A binder for the hemerythrin-like domain-containing protein of Aliidiomarina halalkaliphila faces a surface of mixed chemistry. At the site considered here, two helical stretches and their connecting loop present isoleucine, methionine, proline and valine alongside lysine, glutamine and asparagine. The problem is to cover the nonpolar groups closely without leaving their polar neighbours cut off from water and short of hydrogen bonds.

The target sequence: MALINEPVRALRDRTNNELVSFVLERFHKVHREQLSELLELAEKIERVHGDHPESPTGLYSLLSRIEKELEQHMMKEEQILFPMLLNGQYPAGPIMVMTSEHDEHEAAIAQILDVTNQLTIPEDGCGTWRHLYAKLNEFITDIRTHIEIENKVLFVSEHARSGQCCGSCQ

The starting design, a 65-residue minibinder: MFSFSSSSRIIIEELRLFMAAMFKEAPSEEEVEEFVEFFREKYPDSPEIREELDKFEEAWKKRNQ

The predicted pose of the binder on its target:
């Protein structure tokens, strides 16, 4: 979908200071809030609808693991990598560690989609169930956008960003 | 009770991970010096961070003799 890629393309001409500030406010802060709400909703759905054949069994445990792993990931970015990027440094090894962790986050998204049957609300699903899956969709969309911005813009040196052929995408 | 010391919440294990990853990429002297000086200045009051940066710099110097 071209609309998903439009914010990423628009960010190529931003400074690292603007990019880091944007990622921190739009994604890191938001993800912490999203996960807090998702855990509460998932616990409620599994407790109330645990015997339902379409219950997303294991979602709370999965989100708990994702919360821990994402917090550790974001701390490495906030405390170590982003300060280096703001100083003009692009350490290949640490960046590879972070992009490898992004692959793990994509795998975790696949697990969310699996346990929720692709976010399909049961015919007799309640309003809380619909709210949970709507918030999960928002979280998944945000994580994918966050990863794309970091992988394709922020973790690429300013020289390499400006040297990319802009074909149809530039 | 809230805290403003967010920059002091660096995880020593995570810093070690990054230094090990950097070490494997055969960094130049300039890259090592910039990394070490940057984090010494950023965390001047942490003896644990200072010790880890010293170890990293010494290991790099010995390897590249």

All structures and binding effects described here are computed predictions, and none has been measured.

In the starting model, the binder's first helix sets E14 against target K76, L15 against I80, A21 against V97 and M22 against P94, while F18 spans both target helices. From the second helix, F35, F38, F39 and K42 together cover target I80, P83, M84 and N87. Each variant is made from the best design so far, the incumbent, and compared with it. Mutations always lie in the binder, and residues numbered above 65 always belong to the target.

The first variant combines F18M with E34Q. F18 lies against target K76, I80, L81, P94, V97 and M98, whereas E34, on the second helix, only grazes Q89. The pair is predicted to stabilize the complex greatly, and the variant becomes the incumbent. M18 keeps K76, I80, P94 and V97, Q34 brushes M84, Q89 and P91, and binder E14 gains contact with M75, Q79 and I80. A flexible methionine may let the first helix settle more closely than a rigid ring does, although removing the charge at position 34 could also contribute.

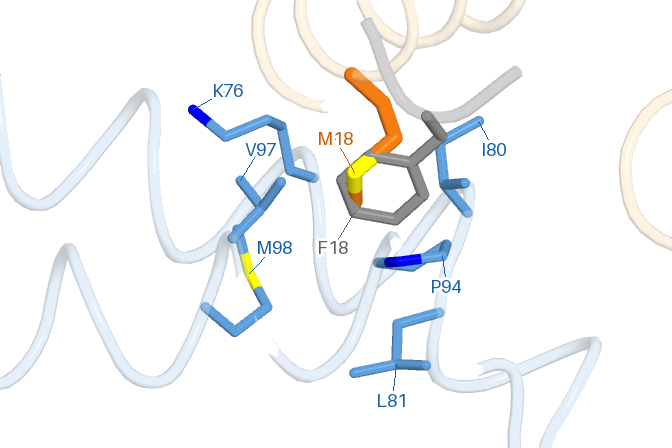
F18M among target K76, I80, L81, P94, V97 and M98, with the old side chain gray, the new one orange and target residues blue. In every panel, a dashed line is a polar contact in that particular model; only those that persist from model to model count as bonds in the text.

Next come I11F and M22Q, both on the first helix, where I11 touches target Q79 and M22 covers G93 and P94. A large destabilization of the complex is predicted. F11 reaches Q79 and I80, while Q22 meets P91 and P94 and hydrogen-bonds to the backbone of G93. Nearby, binder I10 loses Q79, and E14 trades its packing against Q79 and I80 for K76. The new hydrogen bond apparently does not repay the disturbed packing.

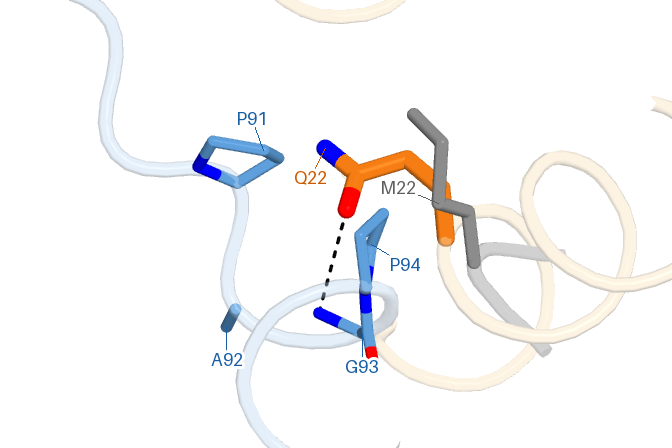
M22Q beside target P91, A92, G93 and P94, with the old binder superposed on the new pose.

M18W and E25Y replace the methionine that bridges target K76, I80, P94 and V97 and a first-helix glutamate resting on M96. Together they are predicted to destabilize the complex severely. No reliable binding geometry emerges, so the new contacts are unknown. An indole may simply be too large for the space at position 18.

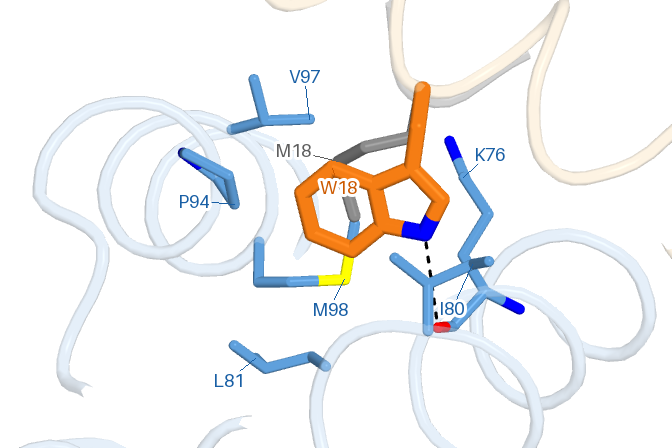
M18W with target K76, I80, P94 and V97.

E14 lies along target M75, Q79 and I80 and hydrogen-bonds to the backbone of K76, while M22 sits over G93 and P94. Mutating them to give E14I and M22Y is predicted to destabilize the complex. I14 touches M75, K76 and Q79, and Y22 retains the methionine's partners. However, the hydrogen bond to K76 disappears, as does one from binder E31 to G93, and I10 and I11 both lose Q79. These scattered losses probably outweigh the added nonpolar surface.

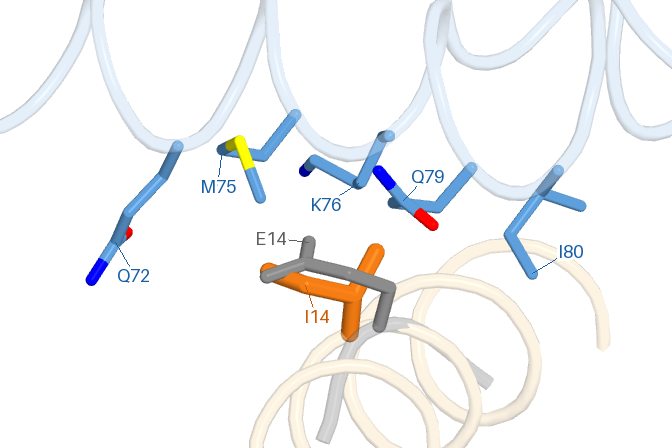
E14I beside target M75, K76, Q79 and I80.

A21M enlarges the alanine facing target V97, and F38H puts an imidazole in place of the phenyl ring covering P83, M84 and N87. The prediction is a strongly destabilized complex with no well-defined arrangement. Crowding at V97 is one plausible cause, and a more polar ring over proline and methionine is another.

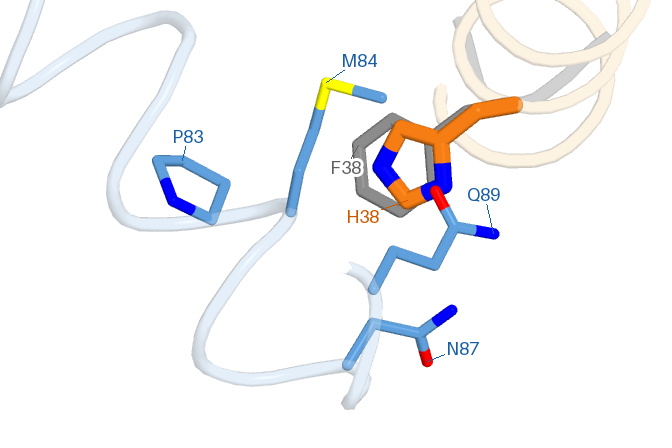
F38H near target P83, M84 and N87, overlaid on the incumbent's pose.

E31Q and Q34N both lie on the second helix. E31 touches target A92 and hydrogen-bonds to the backbone of G93, while Q34 makes glancing contact with M84, Q89 and P91. Though chemically conservative, the pair is predicted to destabilize the complex greatly, and the binder can no longer be placed with confidence. A neutral amide generally accepts a backbone hydrogen bond less strongly than a carboxylate, which may matter here, but the shortening at position 34 cannot be excluded.

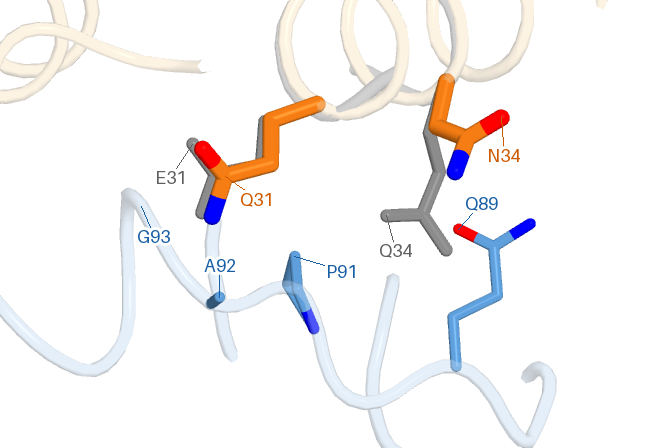
E31Q and Q34N near target Q89, P91, A92 and G93, overlaid on the incumbent's pose.

With A21T and E31Y, a branched alcohol replaces the methyl group against target V97, and a phenol replaces the carboxylate at A92 and G93. This variant is predicted to destabilize the complex heavily, leaving its contacts unresolved. Threonine is a poorer helix former than alanine, and tyrosine may be too bulky to approach the target backbone as glutamate does.

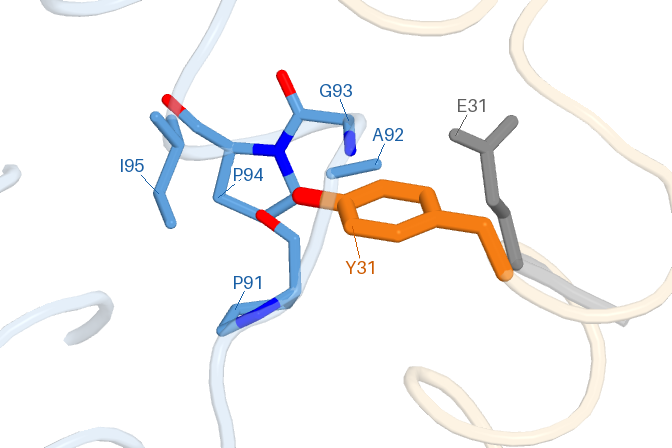
E31Y near target A92, G93 and P94, overlaid on the incumbent's pose.

M18E changes the residue lying among target K76, I80, P94 and V97, and F39W enlarges the ring on I80 and M84. Severe destabilization is predicted, with no dependable model of the complex. Although K76 could offer a countercharge, a glutamate here would probably have to shed water in largely nonpolar surroundings. The tryptophan may add a steric cost.

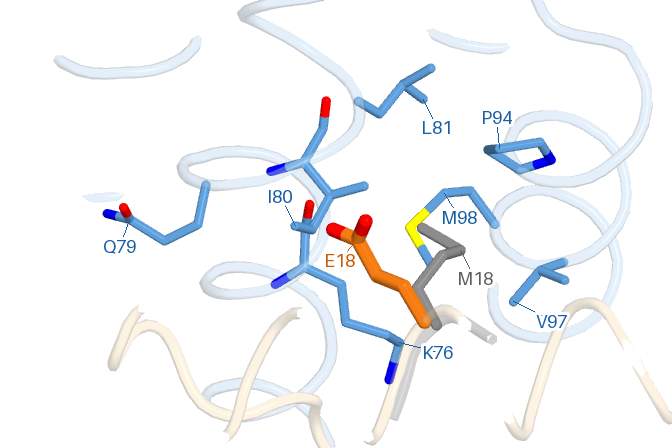
M18E among target K76, I80, P94 and V97, overlaid on the incumbent's pose.

Another variant pairs I11H, at the contact with target Q79, with E31M, at the contact with A92 and the backbone of G93. It is predicted to destabilize the complex by a wide margin. H11 still touches Q79, M31 lies against A92 and G93, and binder M1 picks up L86. The hydrogen bond to G93 is gone, however, which suggests that filling the same space is insufficient when the chemistry changes at both positions.

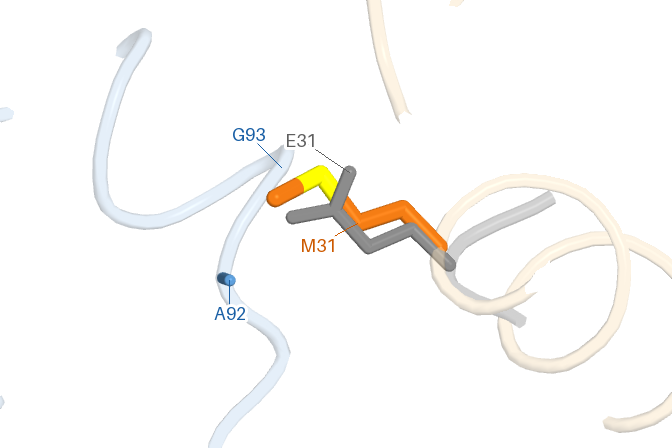
E31M beside target A92 and G93.

A21G removes the methyl group facing target V97, and F35L replaces a second-helix ring that touches I80, M84 and P94. The combination is predicted to stabilize the complex, and both mutations join F18M and E34Q in the new incumbent. G21 scarcely reaches V97 and L35 retains only M84, but binder M22 now extends to V97 and E31 rests against G93. Trimming these side chains may let their neighbours fit more closely, though neither mutation can be credited alone.

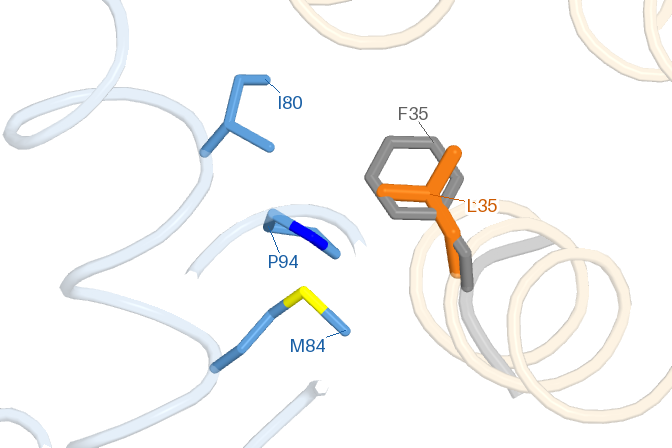
F35L with target I80, M84 and P94.

In this incumbent, M22 covers target G93, P94 and V97, and F39 covers I80 and M84. Introducing M22L and F39D is predicted to destabilize the complex greatly, and no trustworthy pose results. Aspartate would put a charge against nonpolar side chains while removing the ring that shields them. Leucine may also lack the reach of methionine.

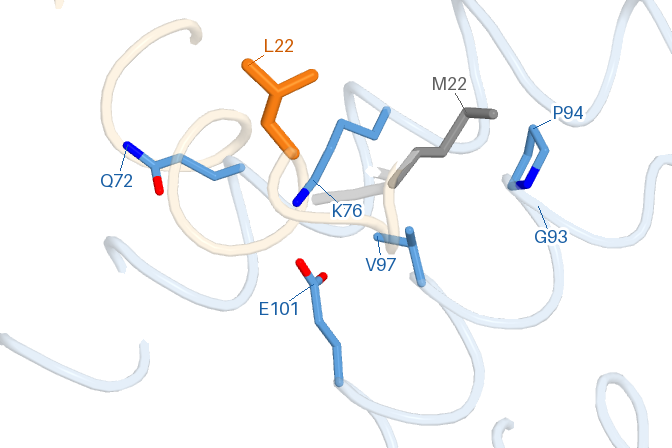
M22L near target G93, P94 and V97, overlaid on the incumbent's pose.

E14T and F38S put short hydroxyl-bearing side chains where glutamate runs along target M75, Q79 and I80 and phenylalanine covers P83, M84 and N87. The complex is predicted to be sharply destabilized, and its geometry becomes uncertain. Neither replacement seems long enough to maintain the original packing, so both binder helices may lose support at once.

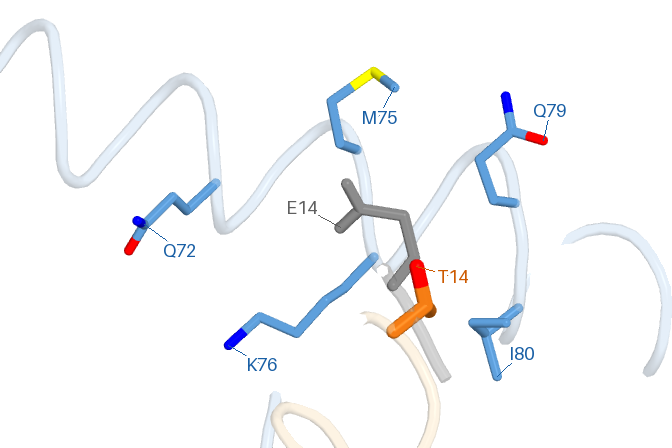
E14T near target M75, Q79 and I80, overlaid on the incumbent's pose.

L15Q makes the residue on target I80 polar, and E31K reverses the charge beside A92 and G93. These mutations are predicted to destabilize the complex strongly. The binder adopts a different pose, in which Q15 hydrogen-bonds to the target's E25 and K31 lies against I80. Such a rearrangement suggests that the original interface has lost its advantage, and the new contacts say little about local fit within it.

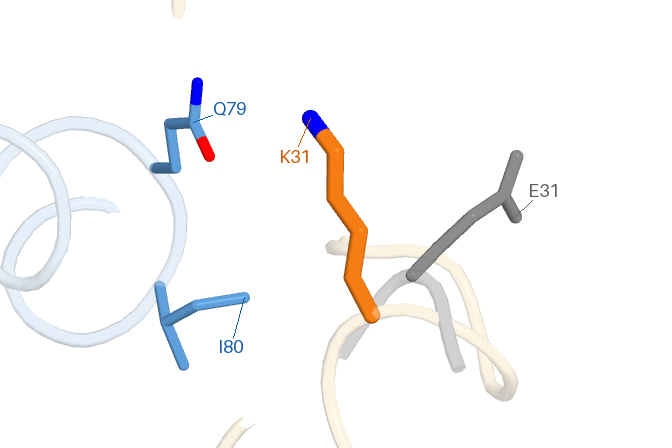
E31K with target Q79 and I80, with the old binder superposed on the new pose.

M22W and L35M keep both positions hydrophobic, the first facing target G93, P94 and V97 and the second facing M84. A large destabilization is predicted, without a credible bound structure. The broad, rigid indole may fit poorly against glycine and proline, where little can move aside. The effect of M35 cannot be separated from it.

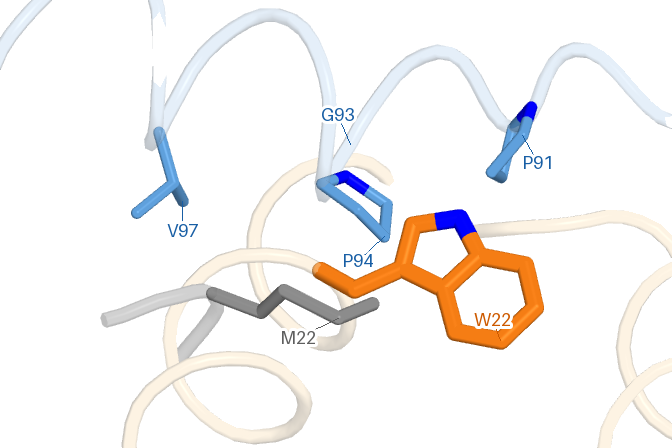
M22W beside target P91, G93, P94 and V97.

L15 and F39 converge on target I80 from different helices, and F39 also touches M84. The variant carrying L15M and F39I is predicted to destabilize the complex greatly and yields no clear interface. Since both replacements are nonpolar, shape is the likelier explanation: isoleucine, for example, cannot cover the area of a phenyl ring.

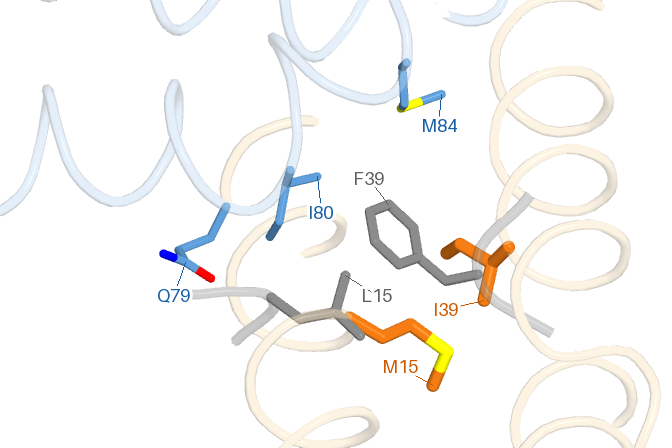
L15M and F39I with target Q79, I80 and M84.

L15W and L17Q alter two first-helix leucines, which contact target I80 and K76 respectively. The pair is predicted to destabilize the complex severely, and the binder's placement is unresolved. Tryptophan may crowd the packing around I80, while glutamine would offer a poorer nonpolar partner to the hydrocarbon portion of the lysine.

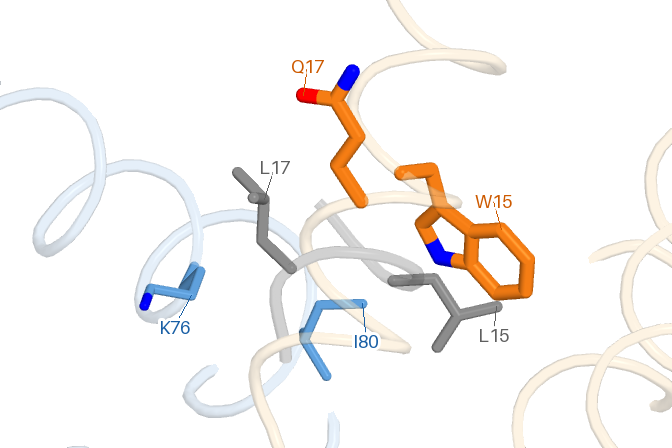
L15W and L17Q with target K76 and I80.

L17Y and M18W set two aromatic residues side by side, replacing the leucine on target K76 and the methionine that now touches K76, I80, P94, V97 and M98. Here the prediction is a major destabilization, with no settled binding mode. M18W has now fared badly with two different partners, which strengthens the inference that position 18 has limited room, without proving it.

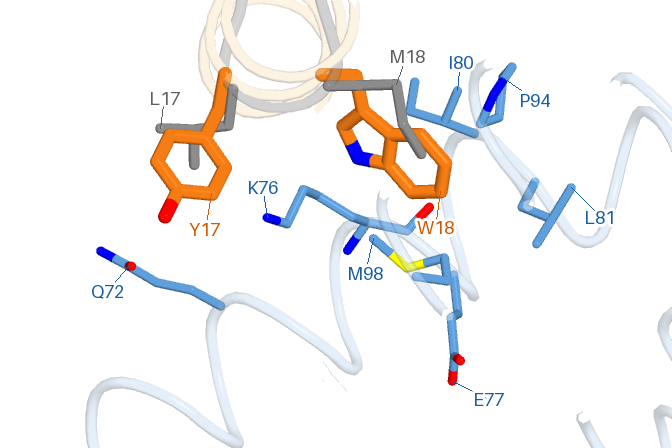
L17Y and M18W near target K76, I80, P94 and M98, overlaid on the incumbent's pose.

I11L moves a branch point in the side chain touching target Q79, and F38W expands the ring over P83, M84 and N87. Together they are predicted to destabilize the complex heavily. No contacts can be assigned with confidence, so the cause is open, although the larger ring may fail to lie against this patch as phenylalanine does.

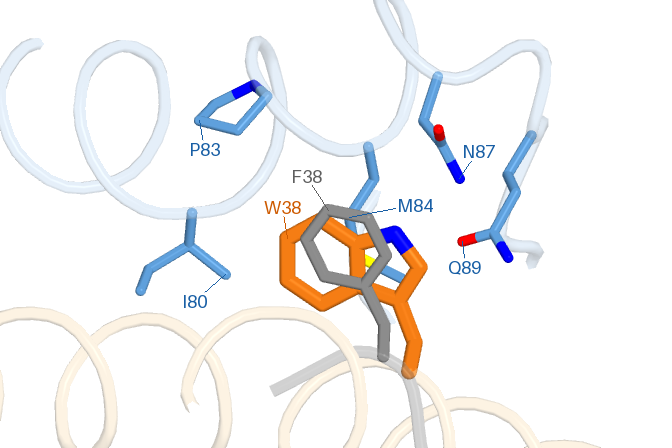
F38W near target P83, M84 and N87, overlaid on the incumbent's pose.

E14V and E31L exchange two glutamates for hydrocarbons, one along target M75, Q79 and I80 and the other at A92 and G93. The exchange is predicted to destabilize the complex greatly, leaving no convincing pose. Glutamate may suit these places because its methylene groups can pack while its tip stays with water or polar groups, a combination that valine and leucine cannot offer.

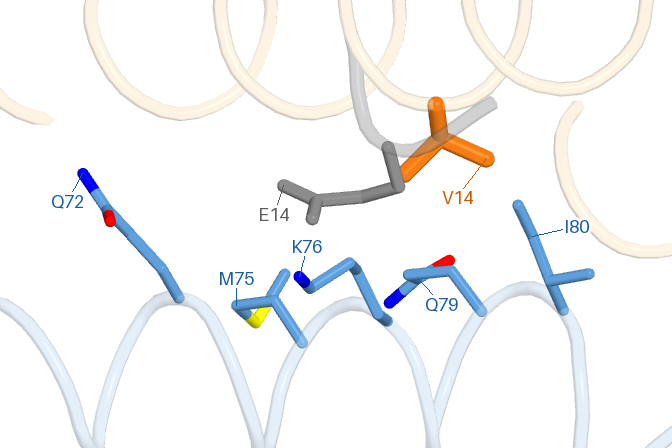
E14V near target M75, K76, Q79 and I80, overlaid on the incumbent's pose.

The best design overall carries F18M, A21G, E34Q and F35L. Its interface is modelled with confidence, and its complex is predicted to be far more stable than that of the starting design.

Its sequence: MFSFSSSSRIIIEELRLMMAGMFKEAPSEEEVEQLVEFFREKYPDSPEIREELDKFEEAWKKRNQ

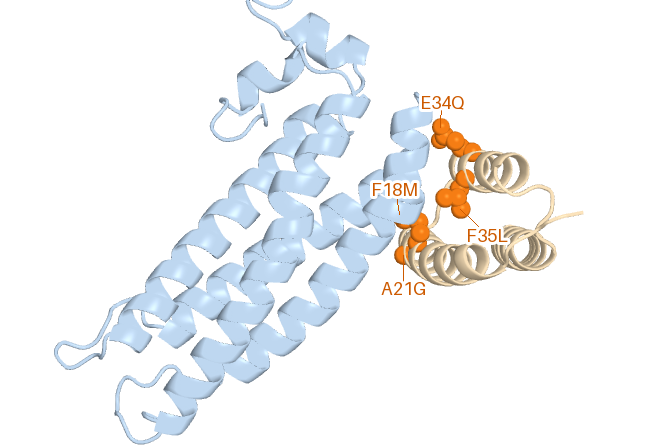
The whole final complex, with the target pale blue, the binder pale orange and the side chains that differ from the start as orange spheres.

For this target, the predictions favor a closely fitted nonpolar core built from two binder helices. On the first, flexible methionines suit position 18, which bridges target K76 and I80 to P94, V97 and M98, and position 22, which covers G93, P94 and V97. A very small residue at 21 accompanies them, with leucines at 15 and 17 against I80 and K76 and isoleucines at 10 and 11 against Q79. On the second helix, the favored set is leucine at 35 against M84 and phenylalanines at 38 and 39 across I80, P83, M84 and N87. Around this core, the predictions favor long polar side chains: glutamate at 14 along M75, Q79 and I80, glutamate at 31 beside A92 and G93, and glutamine at 34 near P91.

Because the mutations come in pairs, each preference at a single position remains an inference. Taken together, the predictions argue against tryptophan at the core positions, charged or polar replacements for its hydrophobic residues, added bulk at 21, and loss of the glutamate at 14 or 31. They favor side chains just large enough to cover the target's nonpolar patch while letting their neighbours reach it too.